Engineer: The surface this binder covers is a mostly helical face of a DUF86 domain-containing protein from Eubacteriales, where exposed aromatic and aliphatic side chains lie among charged ones. The binder is a 75-residue minibinder.

Target sequence: MGTFGDALKKAGITGGDSRDYDRAKITAFTLEMKLYEMKDHIDSMKRIYRKYLNAEGTDRLDYRDSLANRFGYMVIAFQDIMESVMEAGGEIRKNEDISIRRAIGQFQSLFPEACENEEVDNAVTSMSDRNEIVHAYENYKGNMETVMENVENYAEGYDAVYDIIWEYCDRENLLKVT

Starting binder: MRRRRRRGGGDDDDDRYRRERFERFKEKFERLVKEFYEMGKITEEDAKEIEEALKNADDEDAFRLMKGIAKRLER

Structure prediction before any mutation:
Amino acid sequence: MGTFGDALKKAGITGGDSRDYDRAKITAFTLEMKLYEMKDHIDSMKRIYRKYLNAEGTDRLDYRDSLANRFGYMVIAFQDIMESVMEAGGEIRKNEDISIRRAIGQFQSLFPEACENEEVDNAVTSMSDRNEIVHAYENYKGNMETVMENVENYAEGYDAVYDIIWEYCDRENLLKVT
Amino acid sequence: MRRRRRRGGGDDDDDRYRRERFERFKEKFERLVKEFYEMGKITEEDAKEIEEALKNADDEDAFRLMKGIAKRLER
């Protein structure tokens, strides 16, 4: 990768309407990347869970660990997406981090009718379990059991959460690149 | 007893759909890079280096590359 930063400086790009337009295009593309990440992690969790069920010995432990990592990555992607949605709505400042609990609350506030479906509501609220995994290092076995239960019980719910957010982002024109 | 059921058409269709989604996403990024070149925000050499790097990368590396470039452009 050449001197990308230098190329931008040499172009002599100055502020104004052109720069705001450019940022909007990048922001939309970045949001689409976060959505792809979330979906890819959900699909990977489902695939790895199937392998875990059929595995024995060390392979089974490896799949379990991989599944826990993918759950965490899915939650991070969800959190990042909700930050972008809130930033676009002016509810937080640019690059402001929000907690997983606030991200869940925002989802529930935006989609209250969707959360009347227990499958959707349980899936989105289970994402707070990532906080427990990160903060309770000595309880590794219990954390793994929690992740396994979440994937077993809520896999289709995670897909639904993704679909709801994707459709919202499309409907609100947050994914326009052009 | 062997499993007689092969993986259903759903898994194969999901894999094809995912690959098609990723390829379209990568095409969108390549158009964005070209547009930034046309606006003078990056050089032709940098645009070609980006495109060549994406061509040679597997999907995971390509995604990481696009993510890093998008972050730099956003600043």
């Amino acid at each position: 990768m050449g001197t990308f930063g230098d190329a931008l400086k040499k172009a002599g790009i100055t502020g104004g309407d052109s720069r705001d337009y450019d940022r909007a295009k990048i922001t939309a593309f970045t949001l689409e990347m976060k959505l792809y990440e979330m979906k890819d992690h959900i699909d990977s969790m489902k695939r790895i869970y199937r392998k875990y069920l059929n595995a024995e010995g060390t392979d089974r432990l490896d799949y379990r660990d991989s599944l826990a990592n993918r759950f965490g990555y899915m939650v991070i992607a969800f959190q990042d997406i909700m930050e972008s949605v809130m930033e676009a709505g002016g509810e937080i400042r640019k690059n402001e981090d929000i907690s997983i609990r606030r991200a869940i609350g925002q989802f529930q506030s935006l989609f209250p009718e969707a959360c009347e479906n227990e499958e959707v509501d349980n899936a989105v609220t289970s994402m707070s379990d990532r906080n427990e995994i990160v903060h309770a290092y000595e309880n590794y076995k219990g954390n793994m059991e929690t992740v396994m239960e979440n994937v077993e019980n809520y896999a289709e719910g995670y897909d639904a959460v993704y679909d709801i957010i994707w459709e919202y982002c499309d409907r609100e024109n947050l994914l326009k690149v052009t | 007893m062997r499993r007689r059921r092969r993986r259903g058409g759903g898994d194969d269709d999901d894999d094809r759909y995912r690959r098609e989604r990723f390829e379209r996403f990568k095409e969108k990024f390549e158009r964005l890079v070209k547009e930034f070149y046309e606006m003078g925000k990056i050089t032709e050499e940098d645009a070609k280096e980006i495109e060549e790097a994406l061509k040679n990368a597997d999907d995971e590396d390509a995604f990481r590359l696009m993510k890093g470039i998008a972050k730099r452009l956003e600043r």

Analyst: Every effect I describe rests on how a predicted structure scores at its interface, so structures and outcomes alike are computed, not measured. At the start, binder helices 2 and 4 cover target Ile26, Phe29, Met33 and Tyr36, with salt bridges around them. Each trial is built on the best design so far, the incumbent, and compared with it.

Engineer: What does K41V do? Binder Lys41 sits in a loop and forms a salt bridge with target Asp22.

Analyst: It scores above the starting design and becomes the incumbent. The binder shifts, bringing Val41 and its own Phe36 against target Tyr21. Covering that ring with nonpolar side chains is probably worth more than the exposed charge pair.

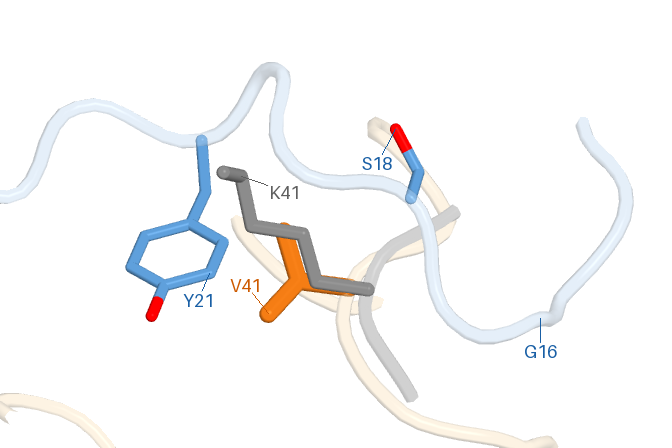
K41V beside target Gly16, Ser18 and Tyr21 in blue, with the old side chain gray, the new one orange and the old binder laid onto the new pose. Here and below, any dashes link polar atoms that lie close in one sampled model; some don't hold up in repeat predictions, and the text doesn't count them.

Engineer: And E35Y, in helix 2? Binder Glu35 pairs with target Lys25.

Analyst: That scores above the incumbent and is kept. Tyr35 lies against target Tyr21 and Lys25 and hydrogen-bonds to the backbone of Asp22. Tyrosine may suit this spot because it offers both a broad packing surface and a polar tip.

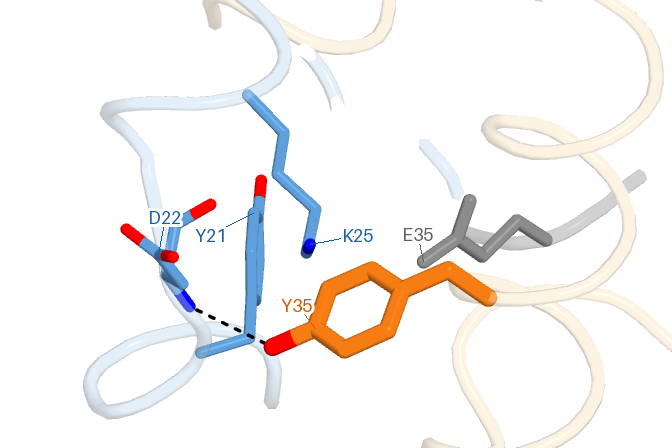
E35Y with target Tyr21, Asp22 and Lys25.

Engineer: R6H changes binder Arg6 in helix 1, which has no consistent contact with the target.

Analyst: The two score about level, so the incumbent stays. His6 finds no steady partner either, and the accompanying shift in pose brings no net gain.

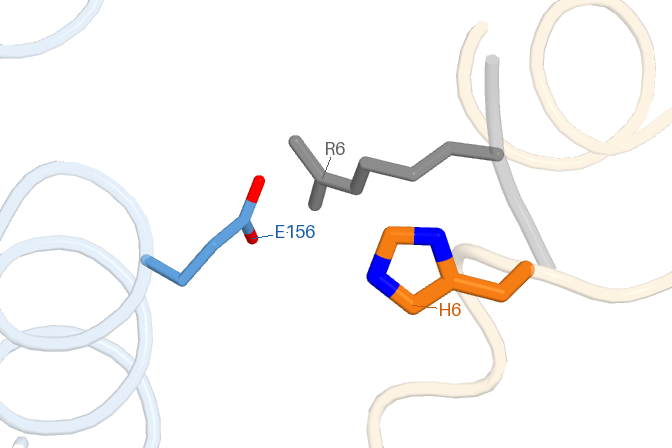
R6H and target Glu156, with the old binder overlaid on the new pose.

Engineer: What about L32Y? Binder Leu32, in helix 2, rests against target Lys25 and Phe29.

Analyst: It scores far below the incumbent and is dropped. The prediction cannot place this binder reliably, so there are no new contacts to interpret. One possibility is that the rigid ring does not fit the space leucine occupies.

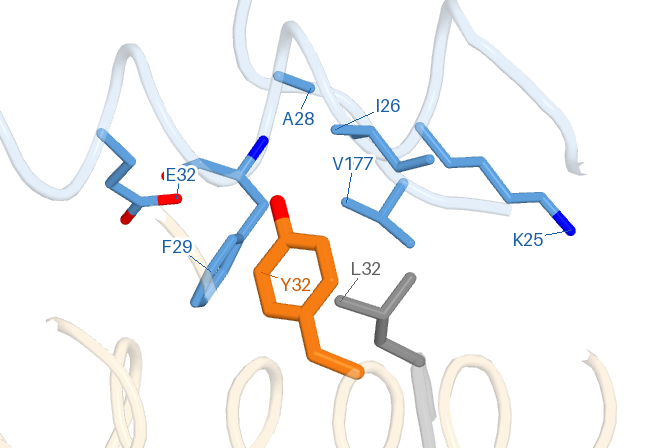
L32Y among target Lys25, Ile26, Phe29 and Glu32.

Engineer: E49R reverses a charge in helix 3, where binder Glu49 only grazes target Met1.

Analyst: The score is essentially unchanged, and Glu49 stays. Arg49 makes no lasting target contact, which suggests that charge matters little at this fringe.

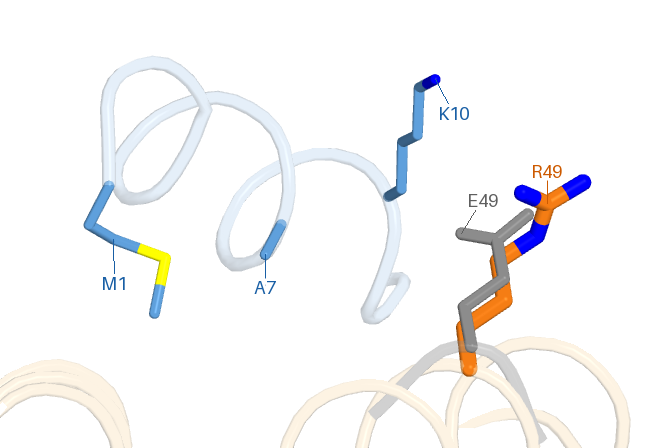
E49R with target Met1, Ala7 and Lys10.

Engineer: L32I swaps the binder leucine on target Lys25 and Phe29 for its isomer. How does that fare?

Analyst: Far below the incumbent, so Leu32 remains. Ile32 still meets target Phe29 but loses Lys25, and the shifted binder gives up the salt bridge from its Arg18 to target Asp43. Since size and hydrophobicity hardly change, shape is the likely cause: isoleucine branches closer to the backbone.

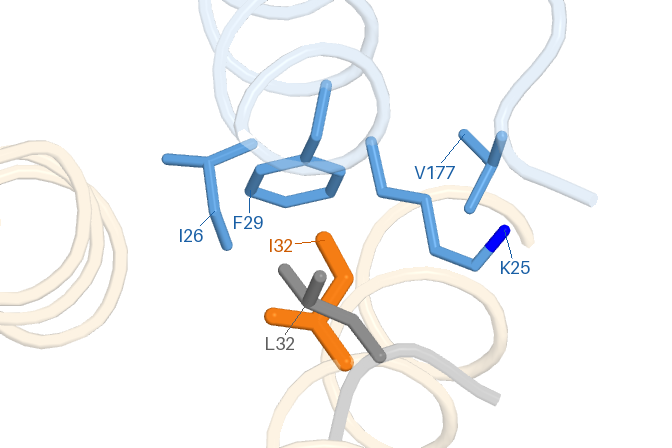
L32I with target Lys25, Ile26, Phe29 and Val177.

Engineer: In helix 4, binder Phe63 spans target Met33, Tyr36 and Glu37. What happens with F63L?

Analyst: The variant scores far below the incumbent and is set aside. Leu63 reaches target Met33 and Tyr36 but not Glu37, and the pose moves. The larger, flatter ring seems to be needed to cover this stretch of helix.

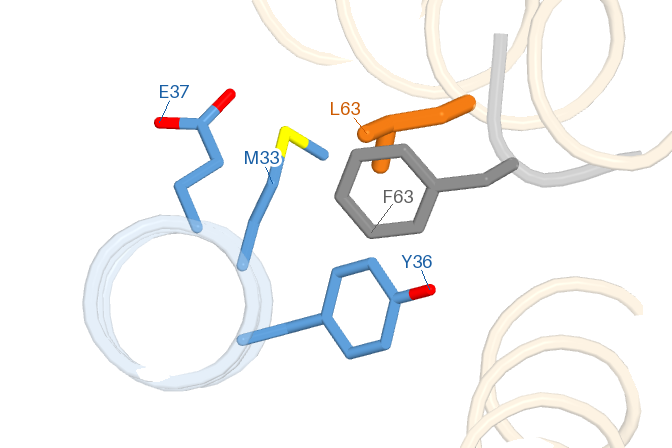
F63L facing target Met33, Tyr36 and Glu37.

Engineer: F22Y and R75M come together. Binder Phe22, in helix 2, touches target Tyr36 and shares a backbone hydrogen bond with it, while the binder's terminal Arg75 brushes target Arg23.

Analyst: The pair scores below the incumbent, and neither is kept. Tyr22 still touches target Tyr36 but without that hydrogen bond, and binder Phe25 loses Tyr36 too. Met75 remains marginal. The added hydroxyl may disturb the packing, though the trial cannot separate the substitutions.

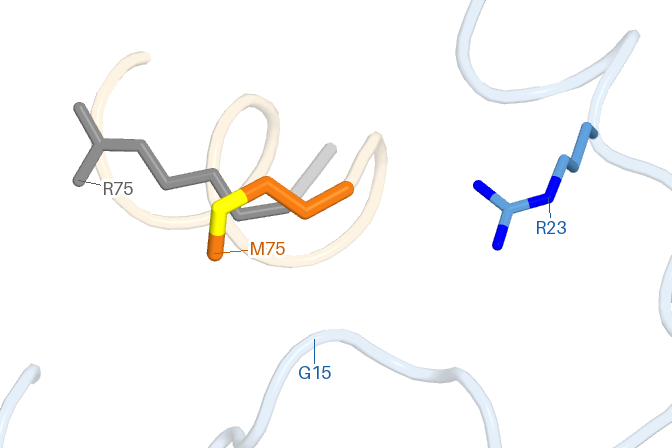
R75M with target Gly15 and Arg23.

Engineer: What of R24Y? Binder Arg24 is in helix 2 and has no regular partner on the target.

Analyst: This one scores above the incumbent and replaces it. Tyr24 leans on target Glu32 and hydrogen-bonds to it, while binder Arg18 switches its salt bridge from target Asp43 to Asp40. Recruiting an idle position plausibly helps, although the altered pose may contribute.

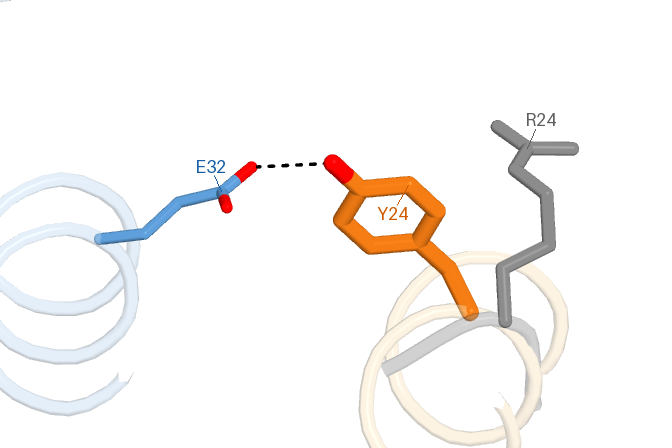
R24Y and target Glu32, with the old binder superimposed on the new pose.

Engineer: L73Q is in helix 4, where binder Leu73 makes only glancing contact with target Ile26.

Analyst: It scores below the incumbent, so leucine stays. Gln73 sits against target Ile26, and binder Glu74 gains target Thr30, so the contacts don't explain the decline. A polar amide may be costly in these nonpolar surroundings.

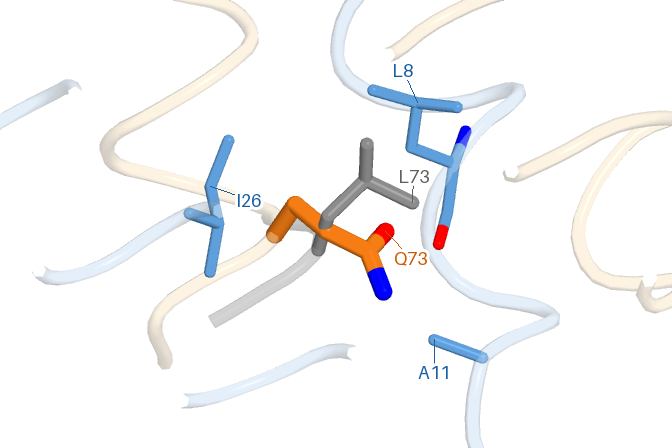
L73Q with target Leu8, Ala11 and Ile26.

Engineer: How about F25L with R72E? Binder Phe25, in helix 2, covers target Phe29, Glu32, Met33 and Tyr36, and binder Arg72, in helix 4, touches target Leu8.

Analyst: Together they score above the incumbent, and both carry forward. Leu25 retains those partners except Met33, and Glu72 still touches target Leu8. In the shifted pose, binder Asp11 and Asp14 form salt bridges with target Arg50 and Lys39 respectively, while binder Tyr24 leaves target Glu32. The new charge pairs may account for the gain, but neither substitution can be credited alone.

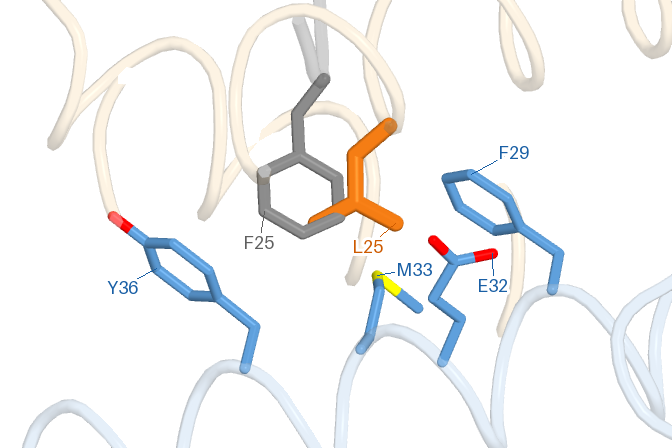
F25L with target Phe29, Glu32, Met33 and Tyr36.

Engineer: Y35E restores the original glutamate. Binder Tyr35 currently contacts target Tyr21, Lys25 and the backbone of Asp22.

Analyst: The reversal scores below the incumbent, and Tyr35 stays. Glu35 recovers the salt bridge to target Lys25 but loses Tyr21 and the backbone hydrogen bond. Both directions of this swap suggest that tyrosine's packing and hydrogen bond outweigh the charge pair.

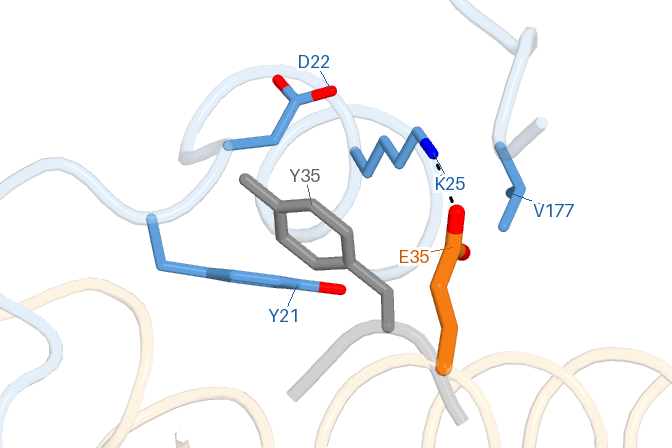
Y35E with target Tyr21, Asp22, Lys25 and Val177.

Engineer: And L73V? In the present pose, binder Leu73 touches target Ile13 and has a backbone hydrogen bond with Tyr21.

Analyst: It scores on a par with the incumbent and is not adopted. Val73 settles against target Leu8 and Ile26 instead. Taken with the glutamine result, this suggests a position that prefers a nonpolar side chain but allows some variation in size.

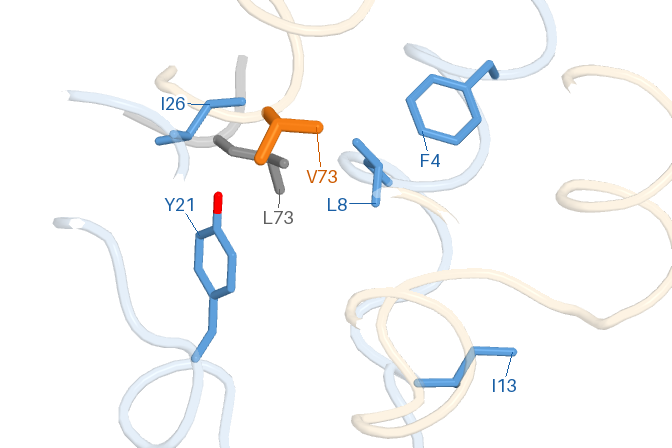
L73V among target Leu8, Ile13, Tyr21 and Ile26.

Engineer: K28T is in helix 2. Binder Lys28 lies along target Phe29, Glu32 and Val177, forms a salt bridge with Glu32 and hydrogen-bonds to the backbone of Leu175.

Analyst: The score barely moves, and Lys28 stays. Thr28 keeps target Phe29 and Val177 without the polar links, while binder Tyr24 returns to target Glu32. Either that compensates, or those links add little because water competes for them.

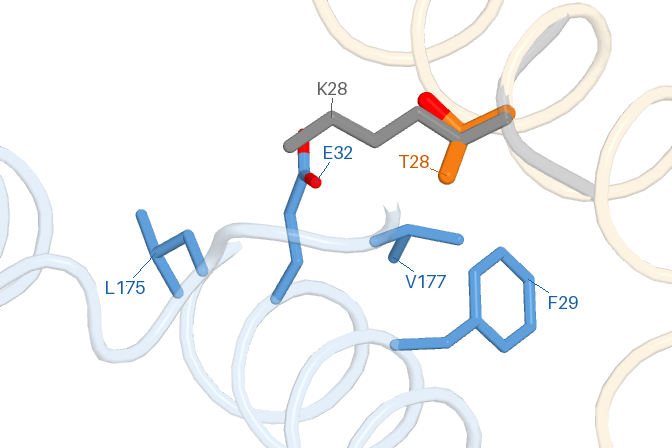
K28T with target Phe29, Glu32, Leu175 and Val177.

Engineer: What does R21K do? Binder Arg21, also in helix 2, pairs with target Glu32 and rests on Tyr36 and Trp166.

Analyst: It roughly ties, leaving the incumbent in place. Lys21 retains both aromatic partners and loses the salt bridge. A long side chain across those rings may matter more than that particular pairing.

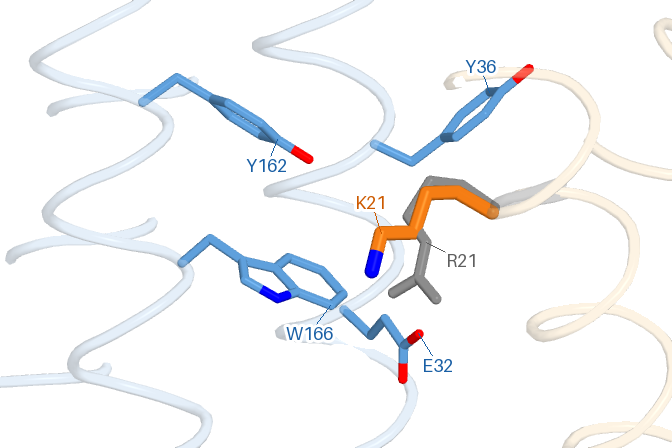
R21K with target Glu32, Tyr36, Tyr162 and Trp166.

Engineer: F22Q puts an amide where the ring of binder Phe22 meets target Tyr36.

Analyst: That scores far below the incumbent and is discarded. Gln22 has no stable target contact, and binder Asp14 loses its salt bridges to target Lys39 and Lys46. A nonpolar ring here probably helps seat helix 2, which would also fit the earlier paired trial containing tyrosine.

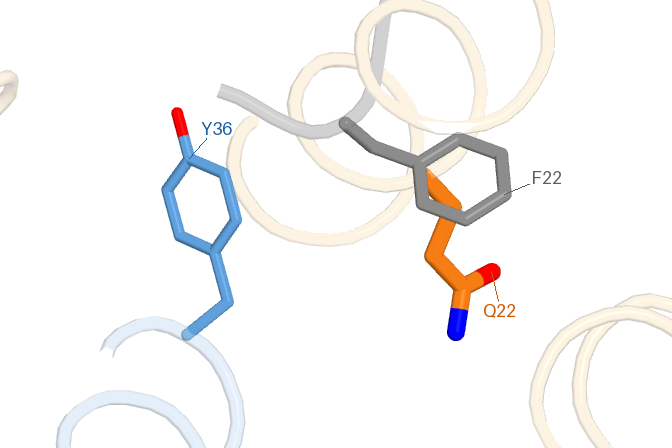
F22Q beside target Tyr36.

Engineer: L32M puts an unbranched chain in place of the binder leucine touching target Lys25 and Phe29. What follows?

Analyst: A score far below the incumbent's, so Leu32 is retained. Met32 reaches target Lys25, Ile26 and Phe29, so its own contacts don't explain the fall, but the distant binder Asp14 loses its salt bridges. With tyrosine and isoleucine also far below, leucine's exact shape may set how the helix lies.

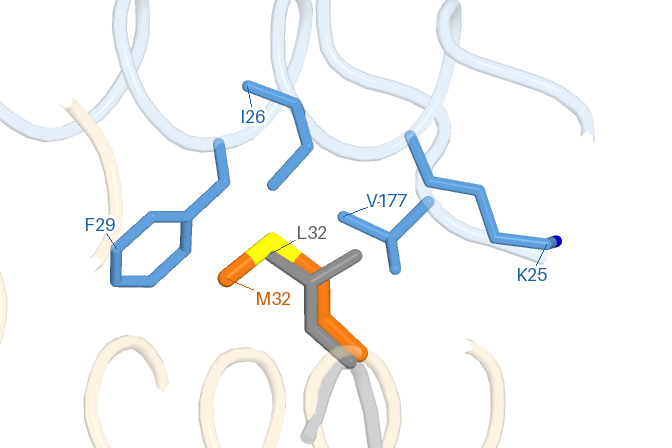
L32M with target Lys25, Ile26, Phe29 and Val177, the old binder laid onto the new pose.

Engineer: What about L25I with A70G? Binder Leu25 contacts target Phe29, Glu32 and Tyr36, and binder Ala70, in helix 4, touches target Phe29.

Analyst: The combination scores far below the incumbent, and neither is kept. Ile25 has the same partners, but Gly70 loses target Phe29 and only skims Ile26. Binder Asp14 again loses its salt bridges. Both new residues favor helices less than those they replace, especially glycine, so either or both could be responsible.

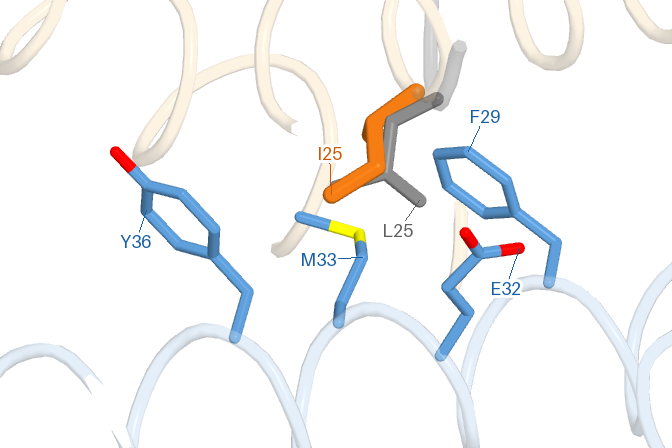
L25I with target Phe29, Glu32, Met33 and Tyr36.

Engineer: Which design comes out best overall?

Analyst: The one carrying R24Y, F25L, E35Y, K41V and R72E. It scores far above the start, and its interface is predicted with confidence, though whether it really binds is unknown.

Final binder: MRRRRRRGGGDDDDDRYRRERFEYLKEKFERLVKYFYEMGVITEEDAKEIEEALKNADDEDAFRLMKGIAKELER

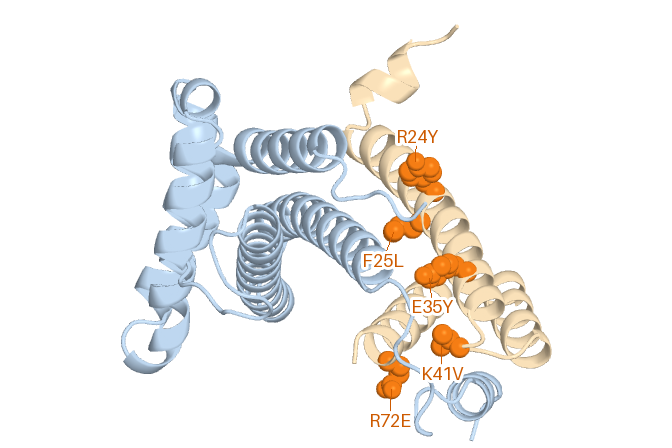
The final complex, with the target pale blue, the binder pale orange and side chains that differ from the start as orange spheres.

Engineer: So what does this target want from a binder?

Analyst: The predictions favor a closely fitted nonpolar surface over target Phe29, Met33 and Tyr36. On the binder, that means leucine at 32 and phenylalanine at 22 and 63. Binder Leu25 and Ala70 belong to that surface too, although their evidence comes only from paired substitutions. Around target Tyr21, they favor binder Tyr35 and Val41 over the original charged residues, with leucine or valine at 73.

Toward the other end of helix 2, the favored pose sets binder Asp11 against target Arg50, and binder Asp14 against target Lys39 and Lys46. Binder Tyr24 helps when introduced, though its contact with target Glu32 does not persist. The salt bridges from binder positions 21 and 28 each appear dispensable, and the substitutions at 6 and 49 make little difference.

The predictions argue against reshaping binder Leu32, shrinking Phe63, or putting glutamine at 22 or 73. In the core of this interface, even a conservative swap that keeps its local contacts can score far below the residue it replaces.